A tryptophan projects from a helix of the target, an acylphosphatase from Actinomycetes, and a 118-residue nanobody is modelled around it. All structures and effects here come from computation, and none has been confirmed by experiment.

Target sequence: MQPVRLEVLVSGDVQGVGFRWWTRSQAVALGLQGSARNLADGRVAIVAVGPAEKCQQLLDSLGLSDAPGRVRSVDPTWAEVGADGDVPPGFVTG

Starting binder: QVQLVESGGGLVQAGGSLRLSCAASGFSINSYATAWFRRAPGKEREFVAAISPSGGSTFYTDSVKGRFTISRDHAKNTVSLQMNSLRPEDTAVYYCATDRKGSNDDYWGQGTRVTVSA

In silico complex, binder last:
């Protein structure tokens, strides 16, 4: 199966609490490439690229009690890889 | 003006210990999460440990779990990294950083060098 691109918008108390760093630690453990970025409106935008099942595992983890801060909503969008250009190696937070 | 100043680095033999300190000014460590990262020669900067603004959550990269402890002293506005059972693979420049709201440019200190000899 070809890798997929998962884009997630996360709302809640998720900026300034280590949530981007925690998201990266989960993504790296799953072998996913991508990013987690703070948005001006207070949300965090996540991009994950890899096997669909691993992307789903990351998505499922975003509301777990182990995550720092407080997630109130998670809004995923799934796409094909390459729709918006290359994804750099690794998973970045900025 | 936000500033982070790392200290406590040095040369230590394998199996030894060091305690790093990150002094914050221009903000309270109760306001933003703080983390330690490291960069070994020829490698990318990697996450080491983080502590939440409340101090209630900590998390570590797998290679340092059980050996490193992140902690904070809110009275001194500092975050520390206690590094025990050091290995040559821990040799790196160690940086502290904050996770600021509305920003993707984590604020970094200048780093402190740790060298672990065999």
């Amino acid at each position: 199966m070809q890798p997929v691109r998962l884009e997630v918008l996360v709302s809640g108390d998720v900026q300034g609490v280590g949530f981007r760093w925690w998201t990266r630690s989960q993504a790296v453990a799953l072998g996913l490439q991508g990013s987690a970025r703070n948005l001006a409106d207070g949300r965090v935008a996540i991009v994950a690229v890899g096997p669909a099942e691993k992307c789903q595992q990351l998505l499922d983890s975003l509301g777990l009690s182990d995550a720092p801060g407080r997630v109130r909503s998670v809004d995923p969008t799934w796409a094909e890889v390459g729709a918006d250009g290359d994804v750099p190696p690794g998973f970045v937070t900025g | 003006q936000v500033q982070l100043v790392e200290s406590g680095g040095g040369l230590v033999q394998a199996g030894g210990s060091l305690r790093l300190s990150c002094a914050a000014s221009g903000f309270s460590i109760n306001s933003y999460a703080t983390a330690w990262f490291r960069r070994a020669p020829g490698k990318e900067r990697e996450f080491v440990a983080a502590i939440s603004p409340s101090g209630g959550s900590t998390f570590y990269t797998d290679s340092v779990k059980g050996r490193f402890t992140i902690s904070r002293d809110h009275a001194k506005n500092t975050v520390s990294l206690q590094m025990n059972s050091l290995r040559p693979e821990d040799t790196a420049v160690y940086y502290c950083a904050t996770d600021r709201k509305g920003s993707n440019d984590d604020y970094w200190g200048q780093g402190t060098r740790v060298t672990v000899s065999a």

Numbering runs sequentially along each chain rather than by an antibody scheme. The tryptophan is target W21, which initially lies against binder A35, F37, F47, A50, F59, D99 and D106. Each variant makes one replacement in the incumbent, the best binder so far, and is compared with it.

## Variant 1: P53E

Binder P53, in CDR2, rests against target V17. Provided P53E is present, the binder's hold is predicted to loosen. The glutamate only grazes target G16, and binder A33 loses its backbone hydrogen bond to that glycine. A flexible, charged side chain probably suits the nonpolar valine poorly.

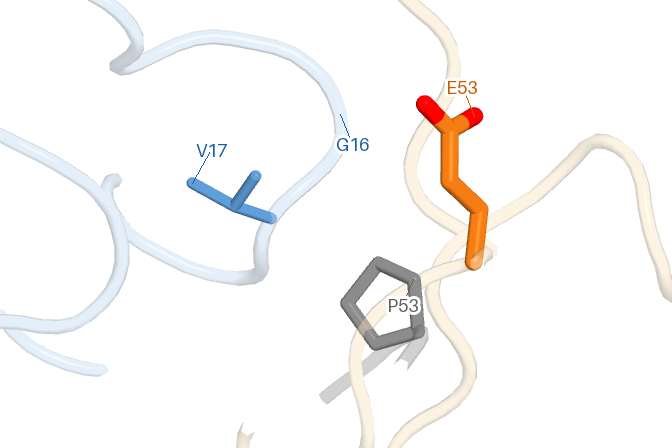
P53E beside target G16 and V17, with the old side chain gray, the new one orange and target residues blue. In every panel, a dashed line is a polar contact in that particular model; the description keeps to bonds found in a majority of the models.

## Variant 2: Y32L

Binder Y32, in CDR1, just brushes target G16. Once Y32L is introduced, the nanobody becomes a tighter binder in the model, and this variant is the new incumbent. Leucine makes equally little contact, but binder D99 and R100 gain hydrogen bonds to the G16 backbone. The smaller residue may let CDR3 settle against this target loop.

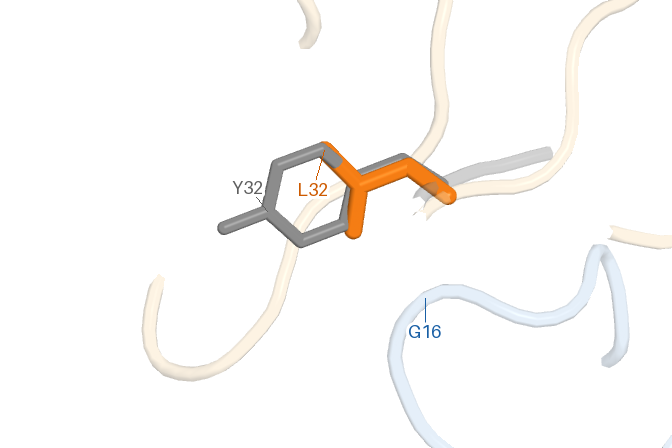
Y32L near target G16.

## Variant 3: D106Y

Binder D106, in CDR3, forms a salt bridge with target R20 and a hydrogen bond with W21. Here's the takeaway for D106Y: predicted binding improves, and the replacement is kept. Tyrosine lies against target R20, W21 and T93, hydrogen bonding to W21 and T93. Its broad ring and polar tip seem to more than repay the lost salt bridge.

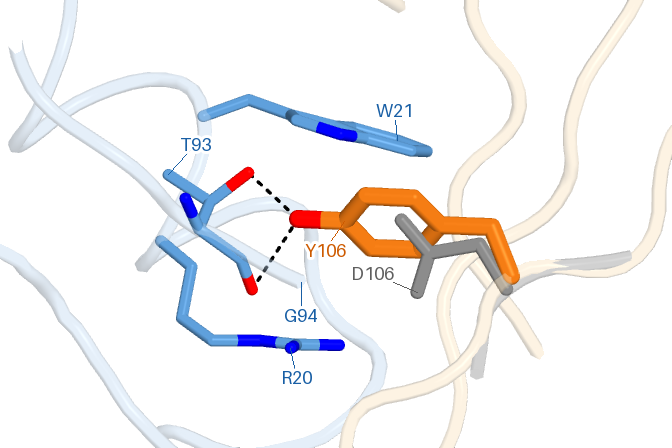
D106Y among target R20, W21, T93 and G94.

## Variant 4: D99N

Binder D99, in CDR3, hydrogen bonds to the backbone of target G16, V17 and G18 and forms a salt bridge with R20. With D99N present, the hold is expected to loosen sharply. Asparagine bonds to target R20 and N38 but abandons the loop. Backbone NH groups beside an arginine make a good anion site, so the negative charge is probably what matters.

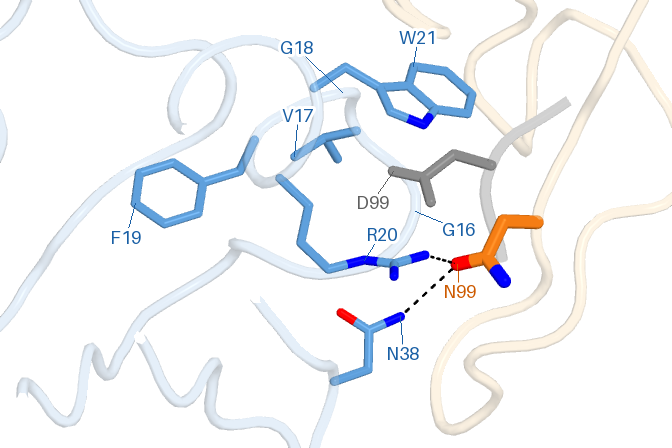
D99N with target G16 through W21 and N38.

## Variant 5: F59W

Binder F59, in CDR2, contacts target W21, W22 and P68. Once F59W is introduced, the modelled binding is neither tighter nor weaker, so the incumbent stays. The larger ring keeps target W22 and P68 and trades W21 for G18, apparently an even exchange.

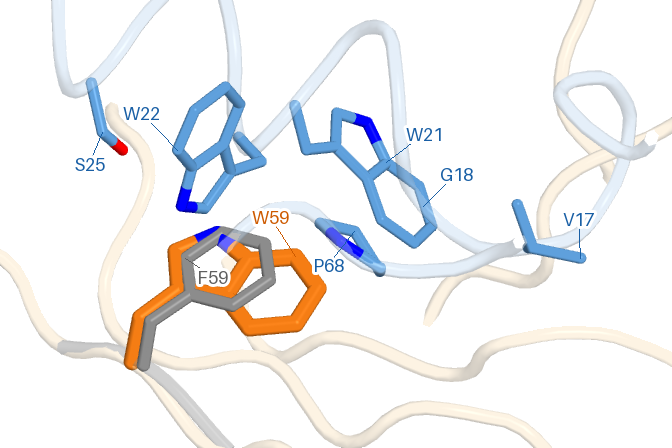
F59W with target residues including G18, W21, W22 and P68.

## Variant 6: R100Y

Binder R100, in CDR3, uses its backbone to hydrogen bond with target G16 and N38. The takeaway for R100Y: predicted binding deteriorates greatly. The bond to N38 survives, but the one to G16 disappears. The aromatic side chain may shift the binder's backbone, though the contacts do not fully explain so large a loss.

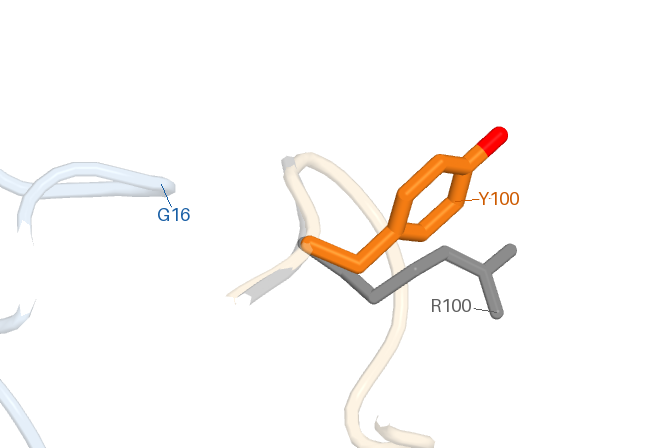
R100Y beside target G16.

## Variant 7: S57G

Binder S57, in CDR2, touches target P68. Provided S57G is present, the computed hold stays about the same, and the incumbent is unchanged. Glycine makes no consistent contact with the target, suggesting that the serine's contact is worth little.

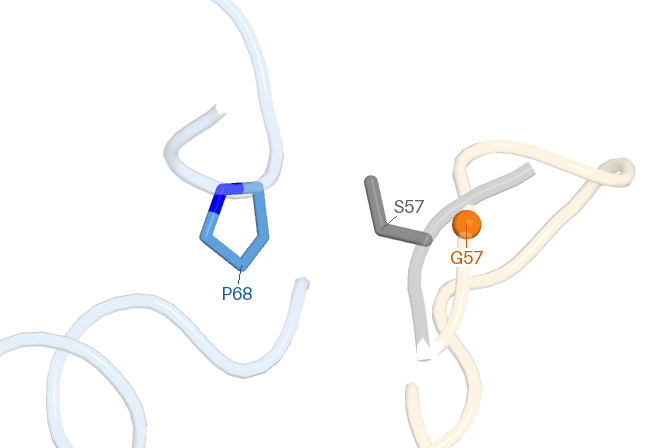
S57G near target P68.

## Variant 8: T34V

Binder T34, in CDR1, scarcely reaches target W21. Once T34V is introduced, the nanobody is predicted to be neither a tighter nor a weaker binder, so threonine stays. Valine's contact is just as faint, which may be why exchanging a hydroxyl for a methyl matters little.

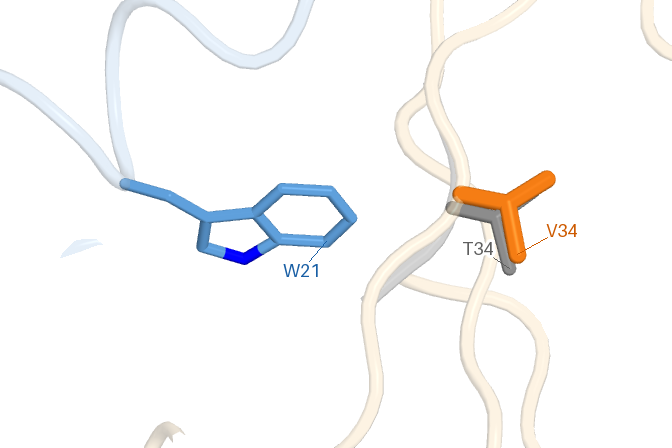
T34V near target W21.

## Variant 9: S103V

Binder S103, in CDR3, hydrogen bonds through its backbone to target N38. Here's the takeaway for S103V: modelled binding improves, and valine joins the incumbent. The backbone bond persists, while binder K101 regains contact with target G16. Branched valine may restrict the loop to a favorable shape, but the contacts offer little direct evidence.

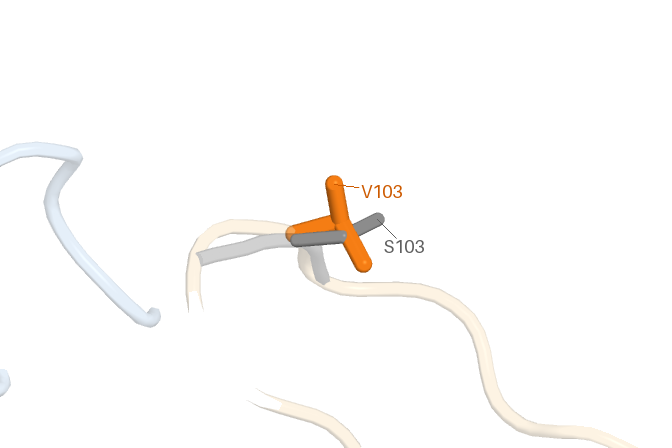
S103V, with no target residue close enough to be drawn.

## Variant 10: Y106D

Binder Y106 now contacts target R20, W21, T93 and G94. With Y106D present, the hold is predicted to loosen. Aspartate restores the salt bridge to R20 and still bonds to W21, but loses T93 and G94. This reversal supports the idea that tyrosine's wider coverage is worth more here than charge pairing.

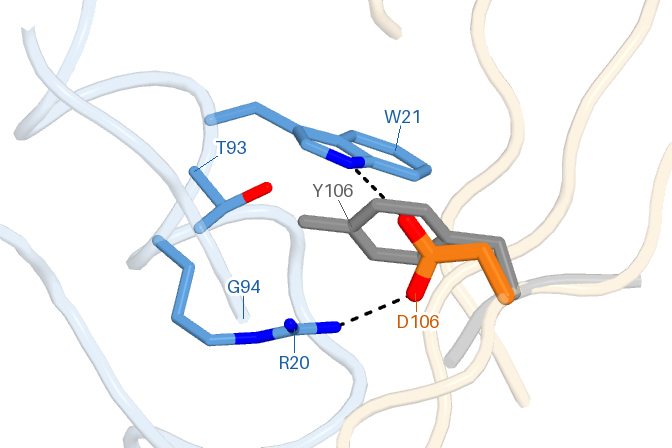
Y106D among target R20, W21, T93 and G94.

## Variant 11: N104V

Binder N104, in CDR3, sits against target R37 and N38 and hydrogen bonds to R20 and the N38 backbone. Once N104V is introduced, the nanobody becomes a far weaker binder in the model. Valine keeps a backbone bond to target R20 and touches G94, but loses R37 and N38. The likely cause is that its nonpolar side chain cannot reproduce the amide's hydrogen bonds.

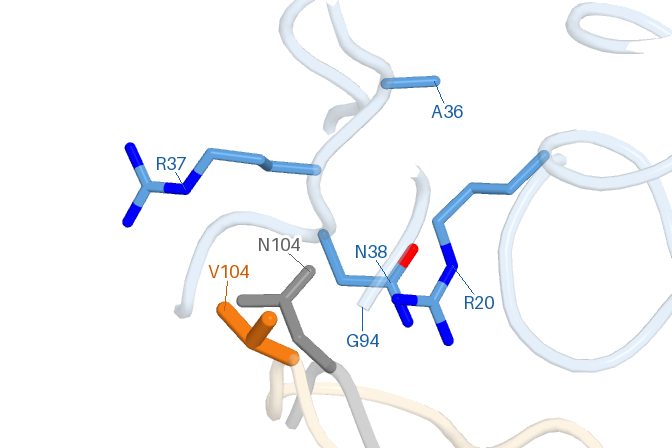
N104V with target R20, A36, R37, N38 and G94.

## Variant 12: R100P

The backbone of binder R100 still bonds to target G16 and N38. The takeaway for R100P: predicted binding deteriorates severely. The variant cannot be placed reliably on the target, so its contacts are unknown. Proline lacks a backbone NH and constrains the chain, so it may, like tyrosine here, disturb the pairing with G16.

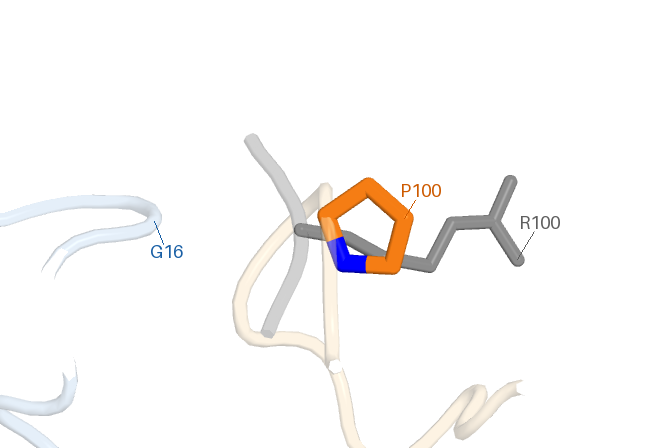
R100P near target G16, with the variant laid onto the incumbent's pose.

## Variant 13: T98V

Binder T98, in CDR3, only skims target W21. Provided T98V is present, the hold is expected to stay much the same, and the incumbent remains. The similarly shaped valine also skims W21, suggesting that the hydroxyl adds little.

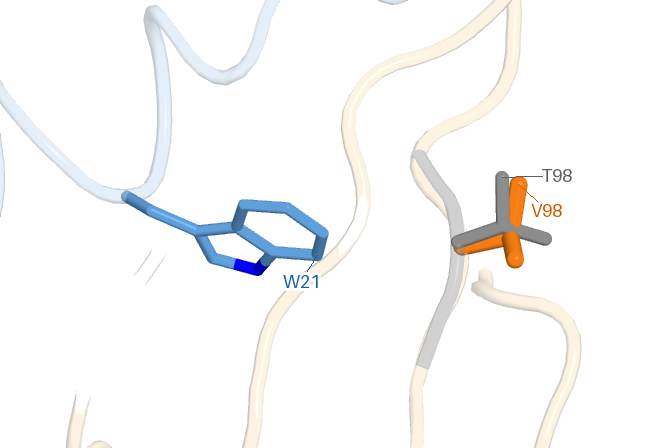
T98V near target W21.

## Variant 14: T58A

Binder T58, in CDR2, has no lasting contact with the target. Once T58A is introduced, computed binding is neither tighter nor weaker, and the replacement is not kept. Alanine also stays clear of the target. Binder S57 and F59 both lose target P68, which again looks peripheral.

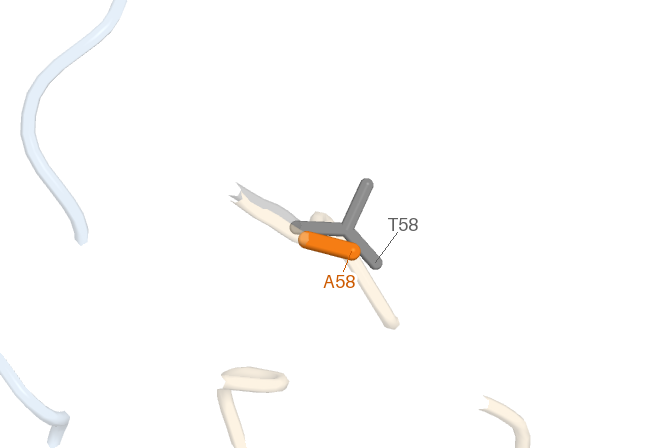
T58A, with no target residue near enough to be shown.

## Variant 15: D99K

Binder D99 engages the backbone of target G16 through G18 and pairs with R20. Here's the takeaway for D99K: predicted binding deteriorates drastically. No trustworthy bound arrangement emerges. Lysine would bring a long, positive side chain toward R20, and this result, like the one for asparagine, suggests a need for negative charge.

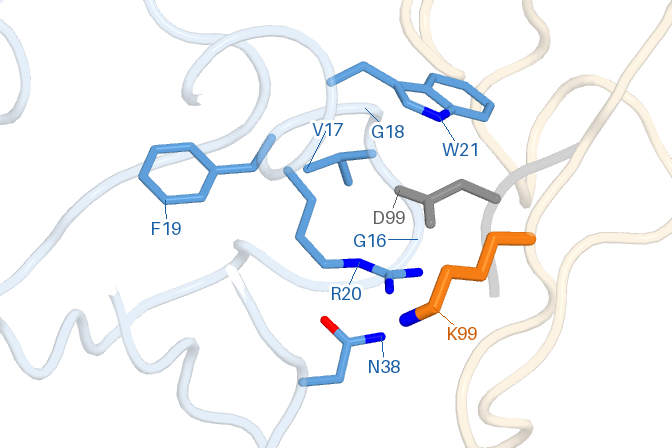
D99K laid onto the incumbent's pose, with target G16 through W21 and N38.

## Variant 16: T98I

Binder T98 makes only glancing contact with target W21. With T98I present, the modelled hold is about unchanged, so threonine stays. Isoleucine engages W21 no further despite its size, so this position seems indifferent among the branched residues tried.

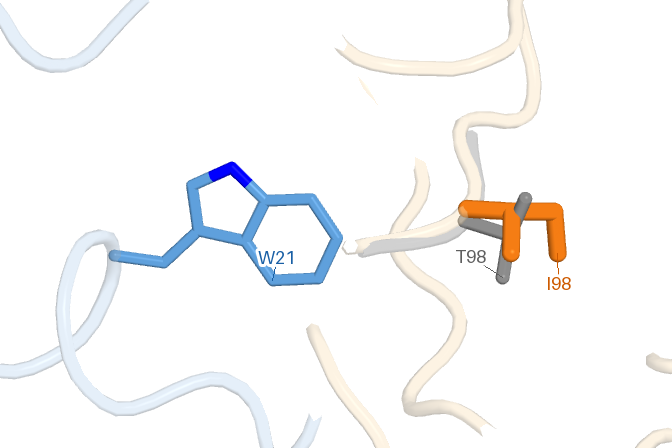
T98I near target W21.

## Variant 17: N104Y

Binder N104 links target R20 to the N38 backbone and touches R37. Once N104Y is introduced, the nanobody is predicted to become a weaker binder. Like valine, tyrosine keeps the backbone bond to R20 and reaches target G94 while losing the amide's interactions. That shared loss probably explains both setbacks, though the contacts do not show why tyrosine costs less.

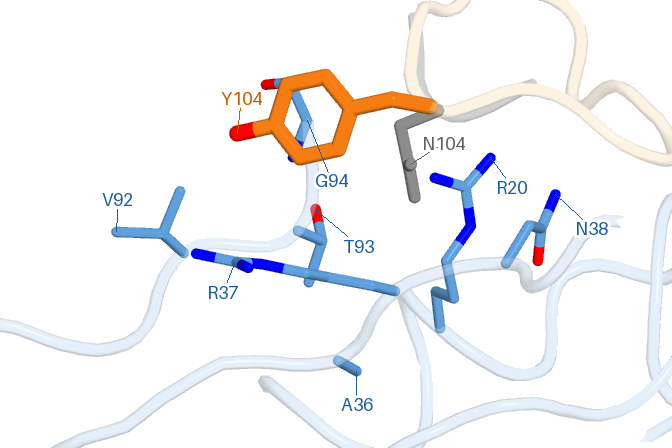
N104Y with target residues including R20, R37, N38 and G94.

## The resulting design

The best design carries Y32L, S103V and D106Y. It is predicted to bind far better than the starting nanobody, and its interface is modelled with confidence.

Final binder: QVQLVESGGGLVQAGGSLRLSCAASGFSINSLATAWFRRAPGKEREFVAAISPSGGSTFYTDSVKGRFTISRDHAKNTVSLQMNSLRPEDTAVYYCATDRKGVNDYYWGQGTRVTVSA

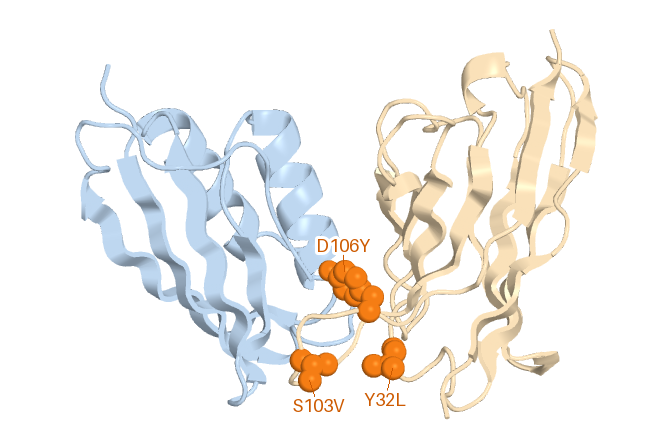
The whole final complex, with the target pale blue, the binder pale orange and side chains that differ from the start as orange spheres.

## What this target wants

The predictions favor a binder whose CDR3 satisfies the polar groups around target R20. That means aspartate at binder position 99, facing R20 and the G16–G18 backbone, and asparagine at 104, linking R20 to N38. Binder R100 keeps its backbone paired with target G16, and tyrosine at 106 covers target R20, W21 and T93.

Leucine at binder 32 and valine at 103 are also favored, probably for indirect effects on loop shape. Binder A35, F37 and F47 give target W21 a nonpolar surround, although they are never varied. Either phenylalanine or tryptophan serves at binder 59, and positions 34, 57, 58 and 98 tolerate the replacements tried without benefit.

The predictions disfavor removing or reversing the charge at binder 99, placing tyrosine or proline at 100, giving up the amide at 104, returning to aspartate at 106, and exchanging the proline at 53 for glutamate.